# Nanobody design against a clostridial acyl carrier protein

The target was an acyl carrier protein from Clostridia.

Target sequence: MSCADKVKELIAKQLNKPVADITEEKDVKVDLGADSLDVVDMIMSFEDEFGISVPDEEAVNIKTVGDIIKLIDEKASK

Starting nanobody, numbered sequentially along the chain: EVQLVESGGGLVQAGGSLRLSCVASGITDGLPWMAWYRQPPGNERDWVATIRGDREIYADSVKGRFTVSRDNAKNTLYLQMNSLEPEDTATYYCWDFINDIWGQGTLVTVSS

The two are predicted to dock like this:
């Protein structure tokens, strides 16, 4: 299972949405309805799942599912 | 609209302690992702500590000396600073990641 597939599963689980709705162009807040707590929980879930640390300044630029996948690919592939 | 106000800064001798407060107003979600930064005189703003949910993360330079915490009932973020050194002299700012809002800062001066 790719990082992208796992990211989408984690987002779907956090937001109680079908995985099919979680596409890379979707904004997690605007399109998928995440609130502030959802964002915190999602980031912490990604850190735990992929064994990574996401600095605040990198997290601030995340808006879409695609942004998340790119960030995690960069950190986890090493 | 979220506003952040820091307080608790002042002059302290090296080896001393201070506790900074950051009171948030206008919040509806609690303080789920907050941070402290500092700006030494004539330098850029540096990260100090972050609190996310129940997780605390510190810059190496302050680990073991500083503790970040929050009290959501009071909408207040704290920074306990122990074993202060002259290098800790700076204006300290709180930052709300979710709203991208900064406080006005509180000055900490550590004399040798």
């Amino acid at each position: 299972m790719s990082c992208a597939d796992k990211v989408k599963e984690l987002i779907a689980k956090q937001l109680n949405k079908p995985v099919a709705d979680i596409t890379e162009e979707k904004d997690v807040k605007v399109d998928l309805g995440a609130d502030s707590l959802d964002v915190v929980d999602m980031i912490m879930s990604f850190e735990d799942e992929f064994g990574i640390s996401v600095p605040d300044e990198e997290a601030v630029n995340i808006k879409t599912v695609g942004d998340i996948i790119k960030l995690i690919d960069e950190k986890a592939s090493k | 609209e979220v506003q952040l106000v820091e307080s608790g800064g002042g002059l302290v001798q090296a080896g001393g302690s201070l506790r900074l407060s950051c009171v948030a107003s206008g919040i509806t979600d609690g303080l789920p992702w907050m941070a402290w930064y500092r700006q030494p005189p004539g330098n850029e703003r540096d990260w100090v500590a972050t609190i996310r949910g129940d997780r605390e993360i510190y810059a190496d330079s302050v680990k073991g000396r500083f503790t970040v915490s929050r009290d959501n009932a009071k909408n207040t973020l704290y920074l306990q600073m122990n074993s202060l050194e002259p290098e800790d002299t700076a204006t300290y700012y709180c930052w709300d990641f979710i709203n991208d809002i900064w406080g006005q800062g509180t000055l900490v001066t550590v004399s040798s």

All structures and binding effects described here are computed estimates, which only experiments could confirm.

## The edges of CDR2 and CDR1

The first mutant changed I to R at position 57, a CDR2 site that had no lasting contact with the target. It ranked about level with the starting design, which remained the incumbent. The arginine only grazed the target's S53, V54, P55 and D56, and the binder's P32 lost its packing on target V40. The added charge had found no firm partner, which probably explains why it gained nothing.

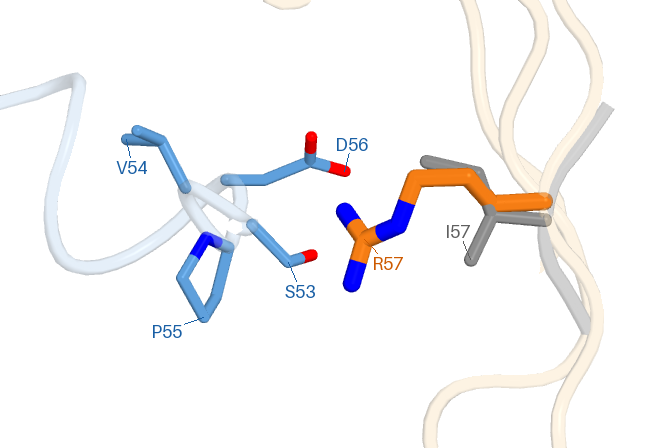
I to R at position 57 beside target S53, V54, P55 and D56, with the old side chain in gray, the new one in orange and the target's residues in blue. These views use one predicted model apiece and draw its polar contacts as dashes; the discussion ignores those that don't recur across predictions.

The next mutant combined T to S at position 28 with P to L at position 32, both in CDR1. T28 had no regular partner, while P32 rested on the target's L37 and V40. The modelled interaction was essentially unchanged, and neither change was kept. S28 stayed free, and L32 held on to L37 but not V40, suggesting some tolerance in how this hydrophobic edge was covered.

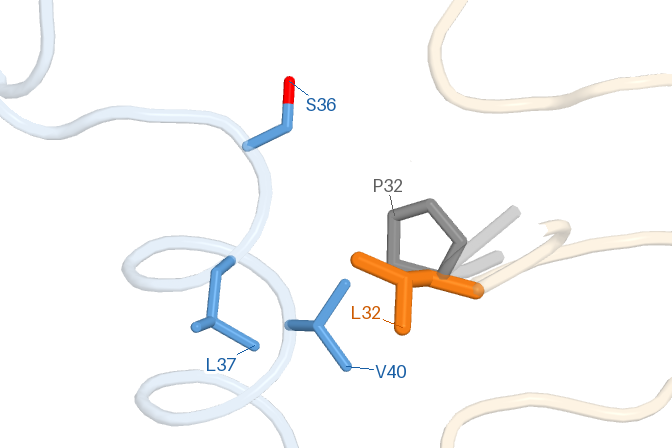
P to L at position 32, with target S36, L37 and V40.

## CDR2 and the acidic patch

R to I at position 52 came together with R to Q at position 55. The binder's R52 had formed salt bridges with target E47 and D56 and a hydrogen bond to the backbone of V54, while R55 lay against target M44 and paired with E47 and D48. This mutant ranked far lower and was discarded. No reliable binding pose emerged. Removing both positive charges from an acidic surface was the likely cause, although the pair could not show which mattered more.

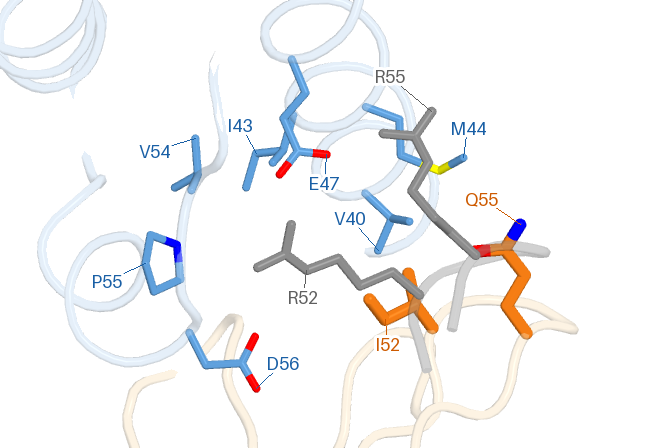
R to I at position 52 and R to Q at position 55, with target residues including M44, E47, V54 and D56.

R to L at position 52 was then tested alone, replacing the side chain that linked target E47, D56 and V54. The modelled interaction became much weaker, so the incumbent stayed. Again the complex could not be placed with confidence, and this time the loss of R52 was enough. Leucine offers bulk but neither charge nor side-chain hydrogen bond donors, so it presumably left the target's carboxylates and backbone carbonyl unsatisfied.

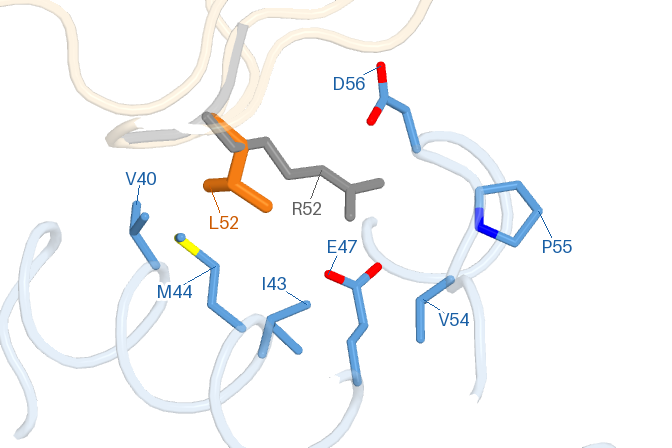
R to L at position 52, laid onto the earlier design's pose, near target E47, V54 and D56.

Another mutant paired A to K at position 35 with R to H at position 55. The binder's A35, in CDR1, had only brushed target D56, whereas R55 engaged M44, E47 and D48. The result ranked far below the incumbent and was dropped. With no dependable pose to inspect, the cause remained open. Histidine is shorter than arginine and mostly neutral, so it may have lost the salt bridges, but a long lysine could equally have crowded a space that suited alanine.

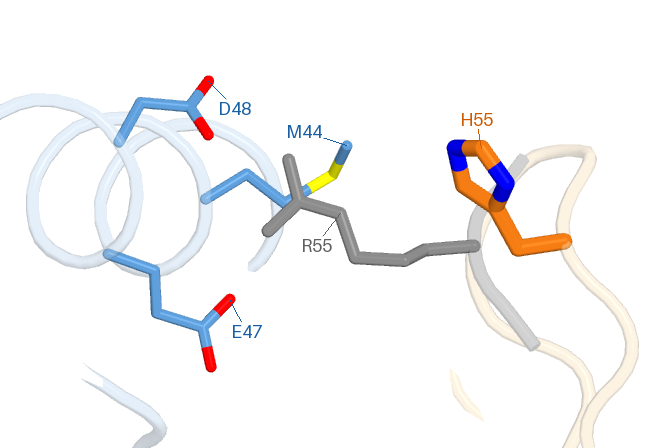
R to H at position 55, with target M44, E47 and D48.

## The target's S36 and the neighboring helical face

D to S at position 29 replaced a CDR1 side chain that hydrogen-bonded to target S36. The ranking hardly moved, and the incumbent kept its aspartate. The serine made no persistent contact, so the original bond appeared to be worth little, as is common where water can supply the same interaction.

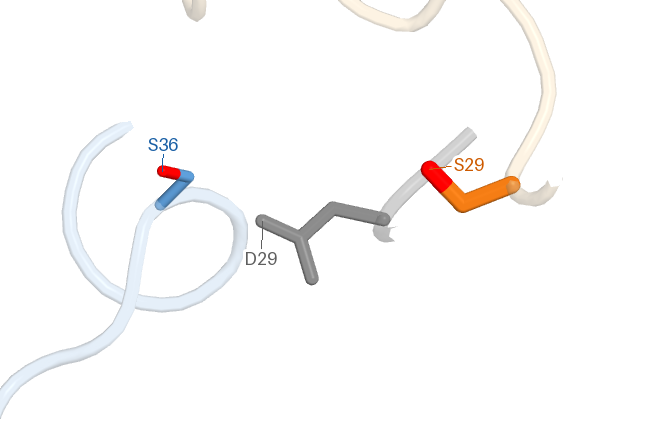
D to S at position 29, beside target S36.

R to L at position 52 was next combined with I to H at position 98. R52 had tied into target E47, D56 and V54, and I98, in CDR3, had leaned on target S36. The modelled interaction weakened sharply, and the pair was rejected. The pose was uncertain, as it had been with L52 alone, so the result said little about histidine at 98 except that it provided no rescue.

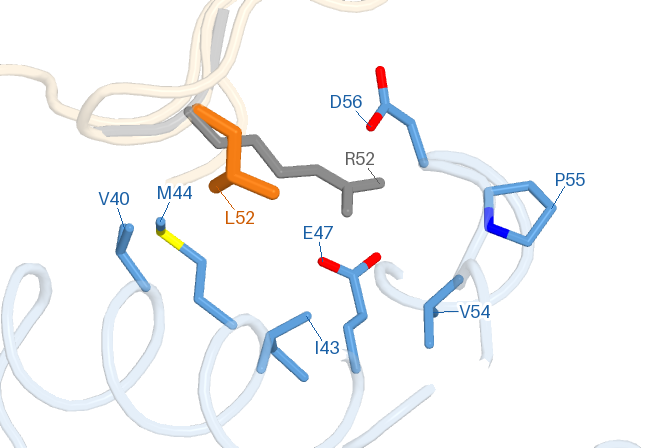
R to L at position 52, overlaid on the earlier design's pose, with target residues including I43, E47, V54 and D56.

The same sites then received R to V at position 52 and I to N at position 98, replacing the arginine at the acidic patch and the isoleucine on target S36. This mutant also ranked far lower and went no further. It gave no trustworthy pose. Valine, like leucine, cannot pair with a carboxylate, which could account for the result without any contribution from N98.

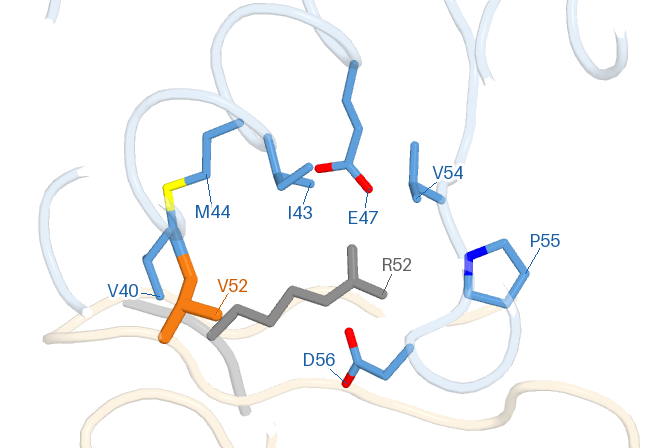
R to V at position 52, with target residues including M44, E47, V54 and D56.

G to K at position 53 was tried with F to I at position 97. In CDR2, G53 had made only glancing contact with target V40 and M44; in CDR3, F97 had packed against target A59 and V60. The modelled interaction got stronger, and this mutant became the incumbent.

K53 stretched across the target's L37, V40 and M44 and formed a salt bridge with D41, while I97 touched D56, A59 and V60. The binder's D29 gained a hydrogen bond to the backbone of target S36, P32 settled on S36 and I98 reached V39, although R52 lost its bridge to D56. Lysine seemed well suited to this site, with a hydrocarbon stem for the nonpolar surface and a charged tip for the acid beside it. The two changes were not tested separately, however.

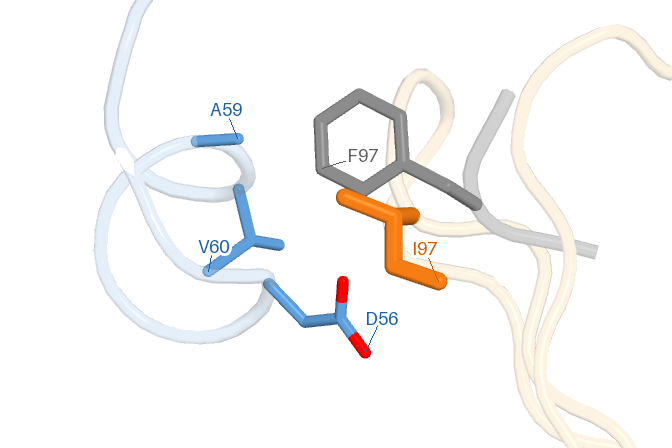
F to I at position 97, with target D56, A59 and V60.

On this background, R to H at position 52 accompanied D to G at position 100. R52 still bound target E47 and the V54 backbone, and the binder's D100 lay against target V60. The mutant fell far down the ranking and was not retained. No convincing pose was found. Histidine probably lacked the reach and steady charge of arginine, in line with the other replacements at 52, though glycine may also have loosened CDR3.

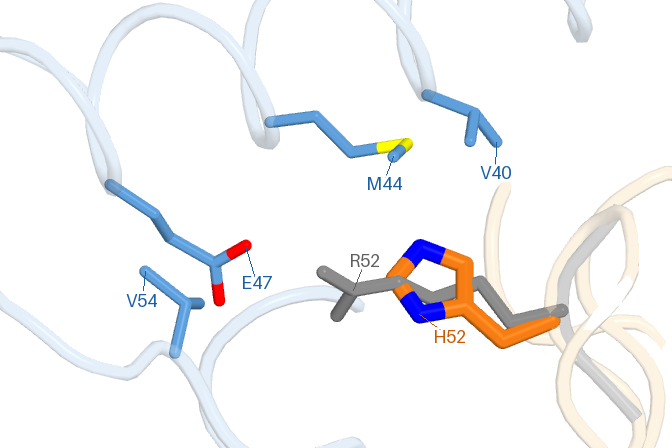
R to H at position 52, with target V40, M44, E47 and V54.

D to S at position 29 came up again, now that the binder's D29 packed against target D35 and S36 and hydrogen-bonded to both the side chain and backbone of S36. The modelled interaction stayed much the same, leaving the incumbent in place. Serine barely reached S36. The aspartate's bonds may have been offset by the cost of sitting near another acid, target D35.

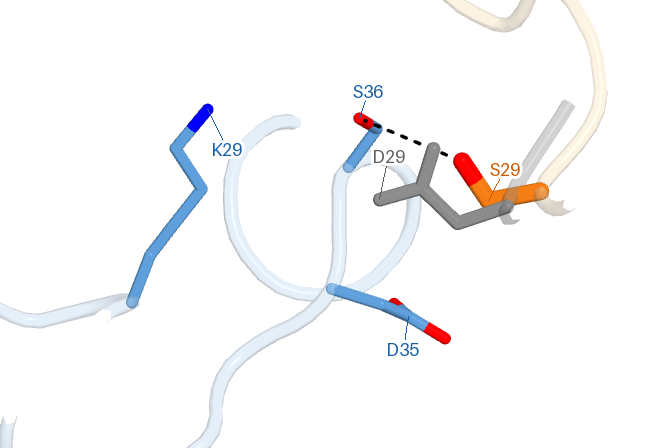
D to S at position 29, with target K29, D35 and S36.

## CDR3 and the flanking CDR positions

One mutant carried I to L at position 98 and N to K at position 99. I98 had covered the target's S36, V39 and V40, and N99 had hydrogen-bonded to target K29. It ranked alongside the incumbent without replacing it. L98 retained S36 and V39, K99 merely skimmed S36, and the binder's K53 slipped off V40. Leucine apparently did much the same job as isoleucine, and the bond from N99 seemed dispensable.

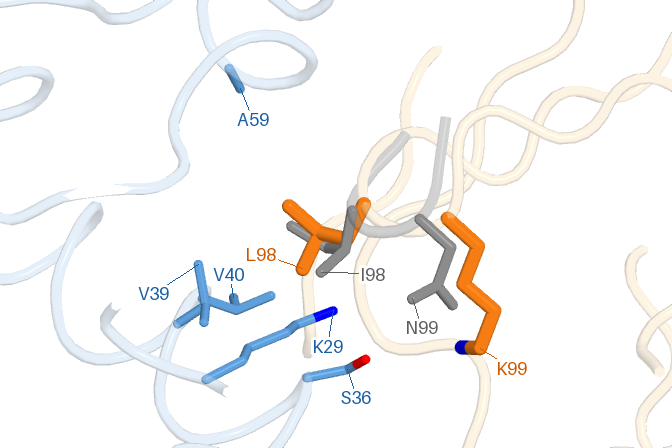
I to L at position 98 and N to K at position 99, with target K29, S36, V39, V40 and A59.

I to R at position 57 returned, this time with I to Y at position 98. I57 still had no stable partner, and I98 sat on target S36, V39 and V40. The mutant ranked higher and took over as the incumbent, with both changes.

R57 now formed a salt bridge with target E47. Y98 packed against target K29, D35, S36 and V39, hydrogen-bonded to the backbone of A34, and used its own backbone to bond with K29. The binder's W33, Y37 and R52 picked up packing on target V39, E57 and M44, respectively. In exchange, D29 lost its bond to the S36 backbone, P32 left V40 and I97 left A59. Tyrosine was a plausible source of the gain, since its ring could cover the start of the helix while its hydroxyl reached the preceding loop. R57 had made no difference earlier, but its new salt bridge meant it could have contributed here.

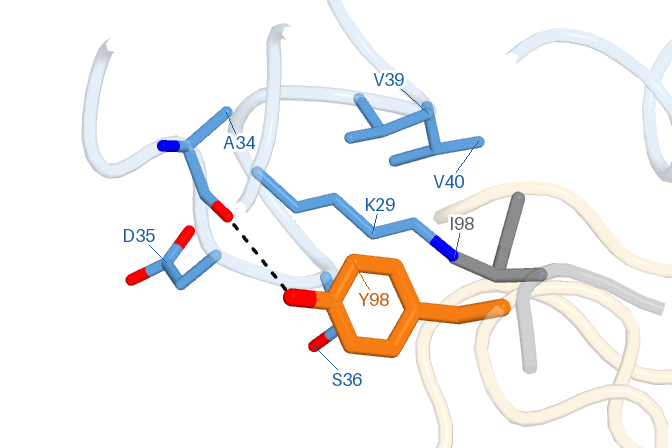
I to Y at position 98, with target K29, A34, D35, S36, V39 and V40.

I to F at position 97 restored the starting residue at a site where isoleucine was touching target D56 and V60. The modelled interaction strengthened, making this the new incumbent. F97 spanned the target's V39, A59 and V60, and the binder's P32 and W33 regained packing on V40 and D56, respectively. The binder's D29 lost its bond to S36, and its Y37 lost contact with target E57. The broad ring probably filled this nonpolar patch better than isoleucine. That also hinted that K53 had driven the earlier gain when paired with I97, although the background had since changed.

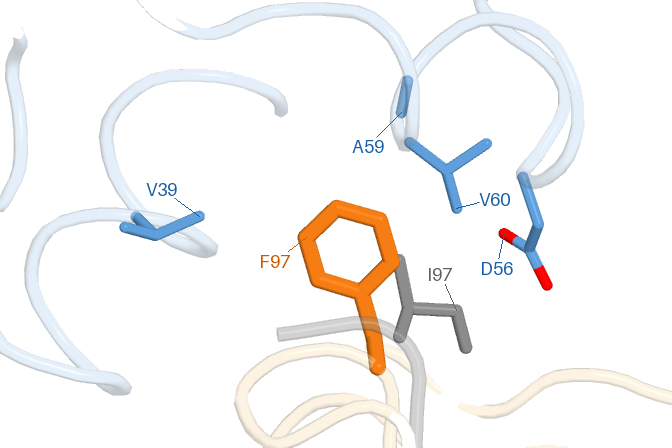
I to F at position 97, with target V39, D56, A59 and V60.

G to R at position 30 added a side chain to a CDR1 residue whose backbone hydrogen-bonded to target S36. There was no appreciable shift in rank, and glycine stayed. R30 made the same backbone bond and nothing more, so its side chain was apparently accommodated without finding a partner.

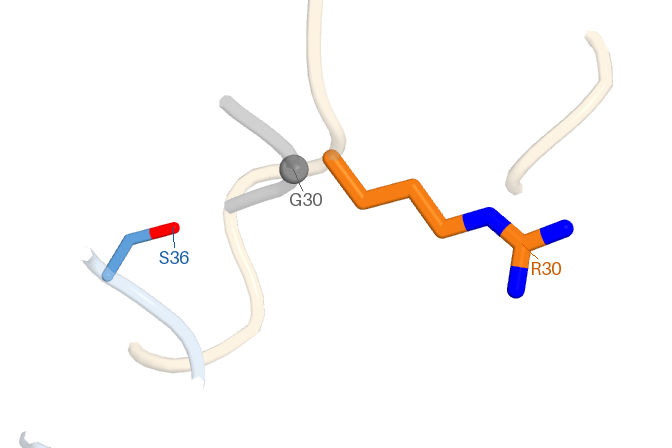
G to R at position 30, beside target S36.

W to Y at position 95 altered a CDR3 residue that packed against target D56 and V60. The modelled interaction was far weaker, and the change was rejected. Y95 had no sustained contact with the target. The binder's F97 shifted from V39 and A59 to D56, and R52 lost packing on V40, while D29 recovered its bond to S36. The larger indole ring probably both reached the target and supported F97, so another aromatic was not an adequate substitute.

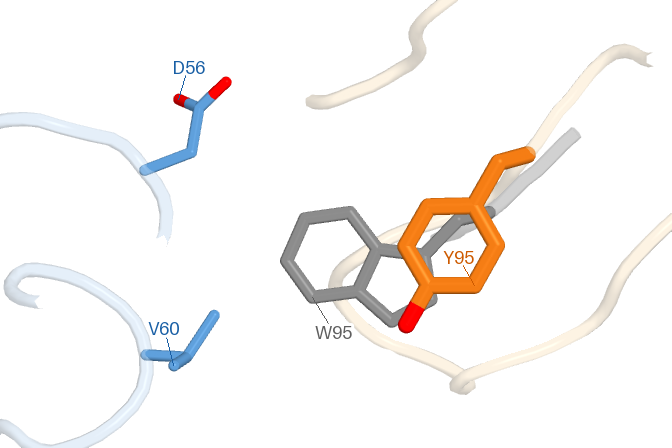
W to Y at position 95, with target D56 and V60.

E to I at position 56 was combined with D to Q at position 100; neither binder residue had a consistent target contact in the incumbent. The mutant ranked lower and was set aside. I56 remained out of contact, while Q100 packed on target V60 and hydrogen-bonded to its backbone. These added contacts did not explain the decline.

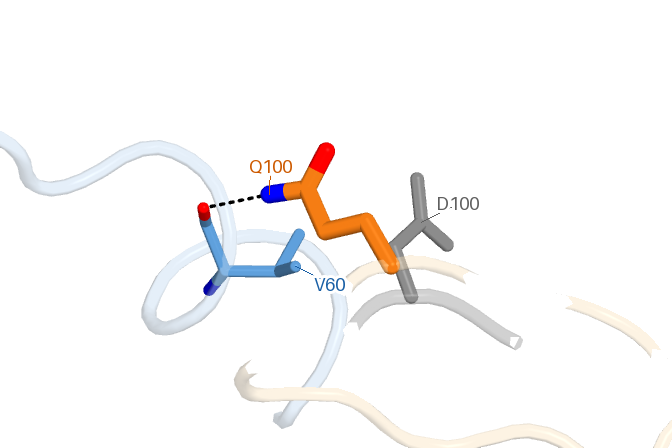
D to Q at position 100, beside target V60.

K to L at position 53 came with Y to D at position 98. K53 had crossed target L37, V40 and M44 and paired with D41, while Y98 had engaged K29, A34, D35, S36 and V39. A large weakening of the modelled interaction followed, and the incumbent stood. L53 kept V40 and M44 but lost L37 and the salt bridge. D98 managed only a hydrogen bond to S36, and the binder's W33 came off V39. Both changes made the binder more negative against an acidic target and reduced its packing, so either could have contributed.

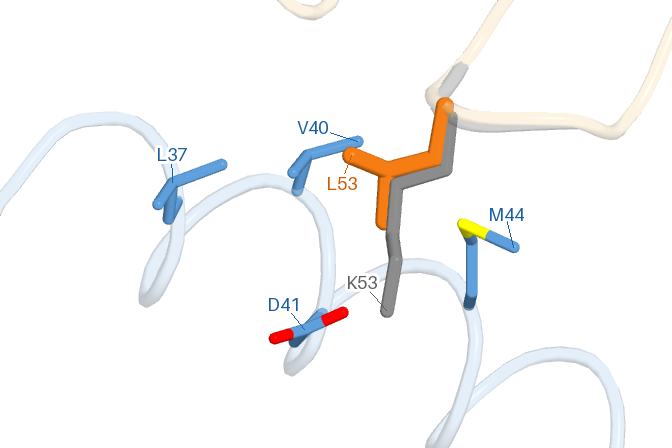
K to L at position 53, with target L37, V40, D41 and M44.

G to A at position 30 was paired with Y to T at position 98. G30 had bonded through its backbone to target S36, and Y98 had covered the target from K29 and A34 to V39. This mutant ranked below the incumbent and was not adopted. A30 lost steady contact, T98 touched only S36, and the binder's W33 and W95 lost V39 and V60, respectively. Since position 30 had tolerated arginine, the missing tyrosine was the likelier cause, though neither change was isolated.

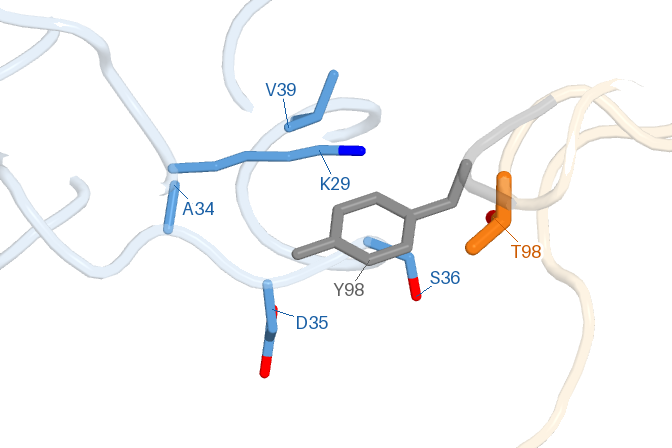
Y to T at position 98, with target K29, A34, D35, S36 and V39.

## The assembled interface

The best design was the incumbent obtained by restoring F97. It ranked far higher than the start and had a confidently predicted interface. It retained G to K at position 53, I to R at position 57 and I to Y at position 98.

Final sequence: EVQLVESGGGLVQAGGSLRLSCVASGITDGLPWMAWYRQPPGNERDWVATIRKDRERYADSVKGRFTVSRDNAKNTLYLQMNSLEPEDTATYYCWDFYNDIWGQGTLVTVSS

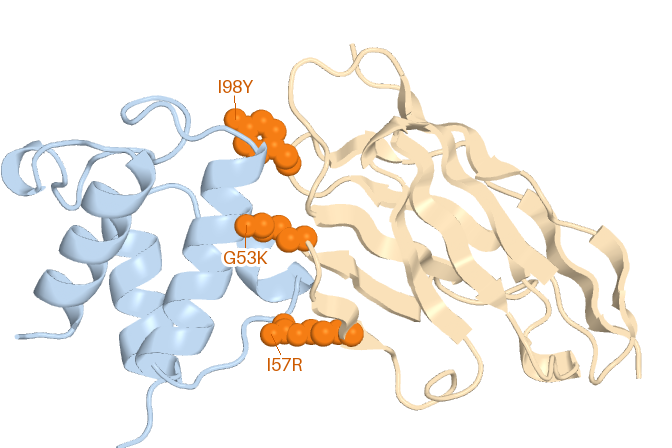
The whole final complex, with the target in pale blue, the binder in pale orange and the side chains that differ from the start as orange spheres.

The predictions favored long, positively charged CDR2 side chains against the target's acids. The binder's R52 had the clearest support, pairing with target E47 and D56 and bonding to the V54 backbone. K53 served D41 and the nonpolar surface beside it, and R55 served E47 and D48. R57 ended up bonded to the V54 backbone, but its own value was unproven.

They also favored large aromatics on the adjoining surface: the binder's W95 on target D56 and V60, F97 on V39, A59 and V60, and Y98 around K29, A34, D35, S36 and V39. The binder's W33 packed among target V39, V40, I43 and A59 and, like T50, hydrogen-bonded to D56, but neither residue was varied. Binder positions 28, 29, 30, 32 and 99 tolerated at least one substitute, and D29 remained close to the like charge of target D35.

The predictions argued against replacing R52 with an aliphatic residue or histidine, and against shrinking W95 or F97. With less certainty, because the changes came in pairs, they also disfavored removing the charge at binder position 53 or 55 and putting a small polar or acidic residue at 98.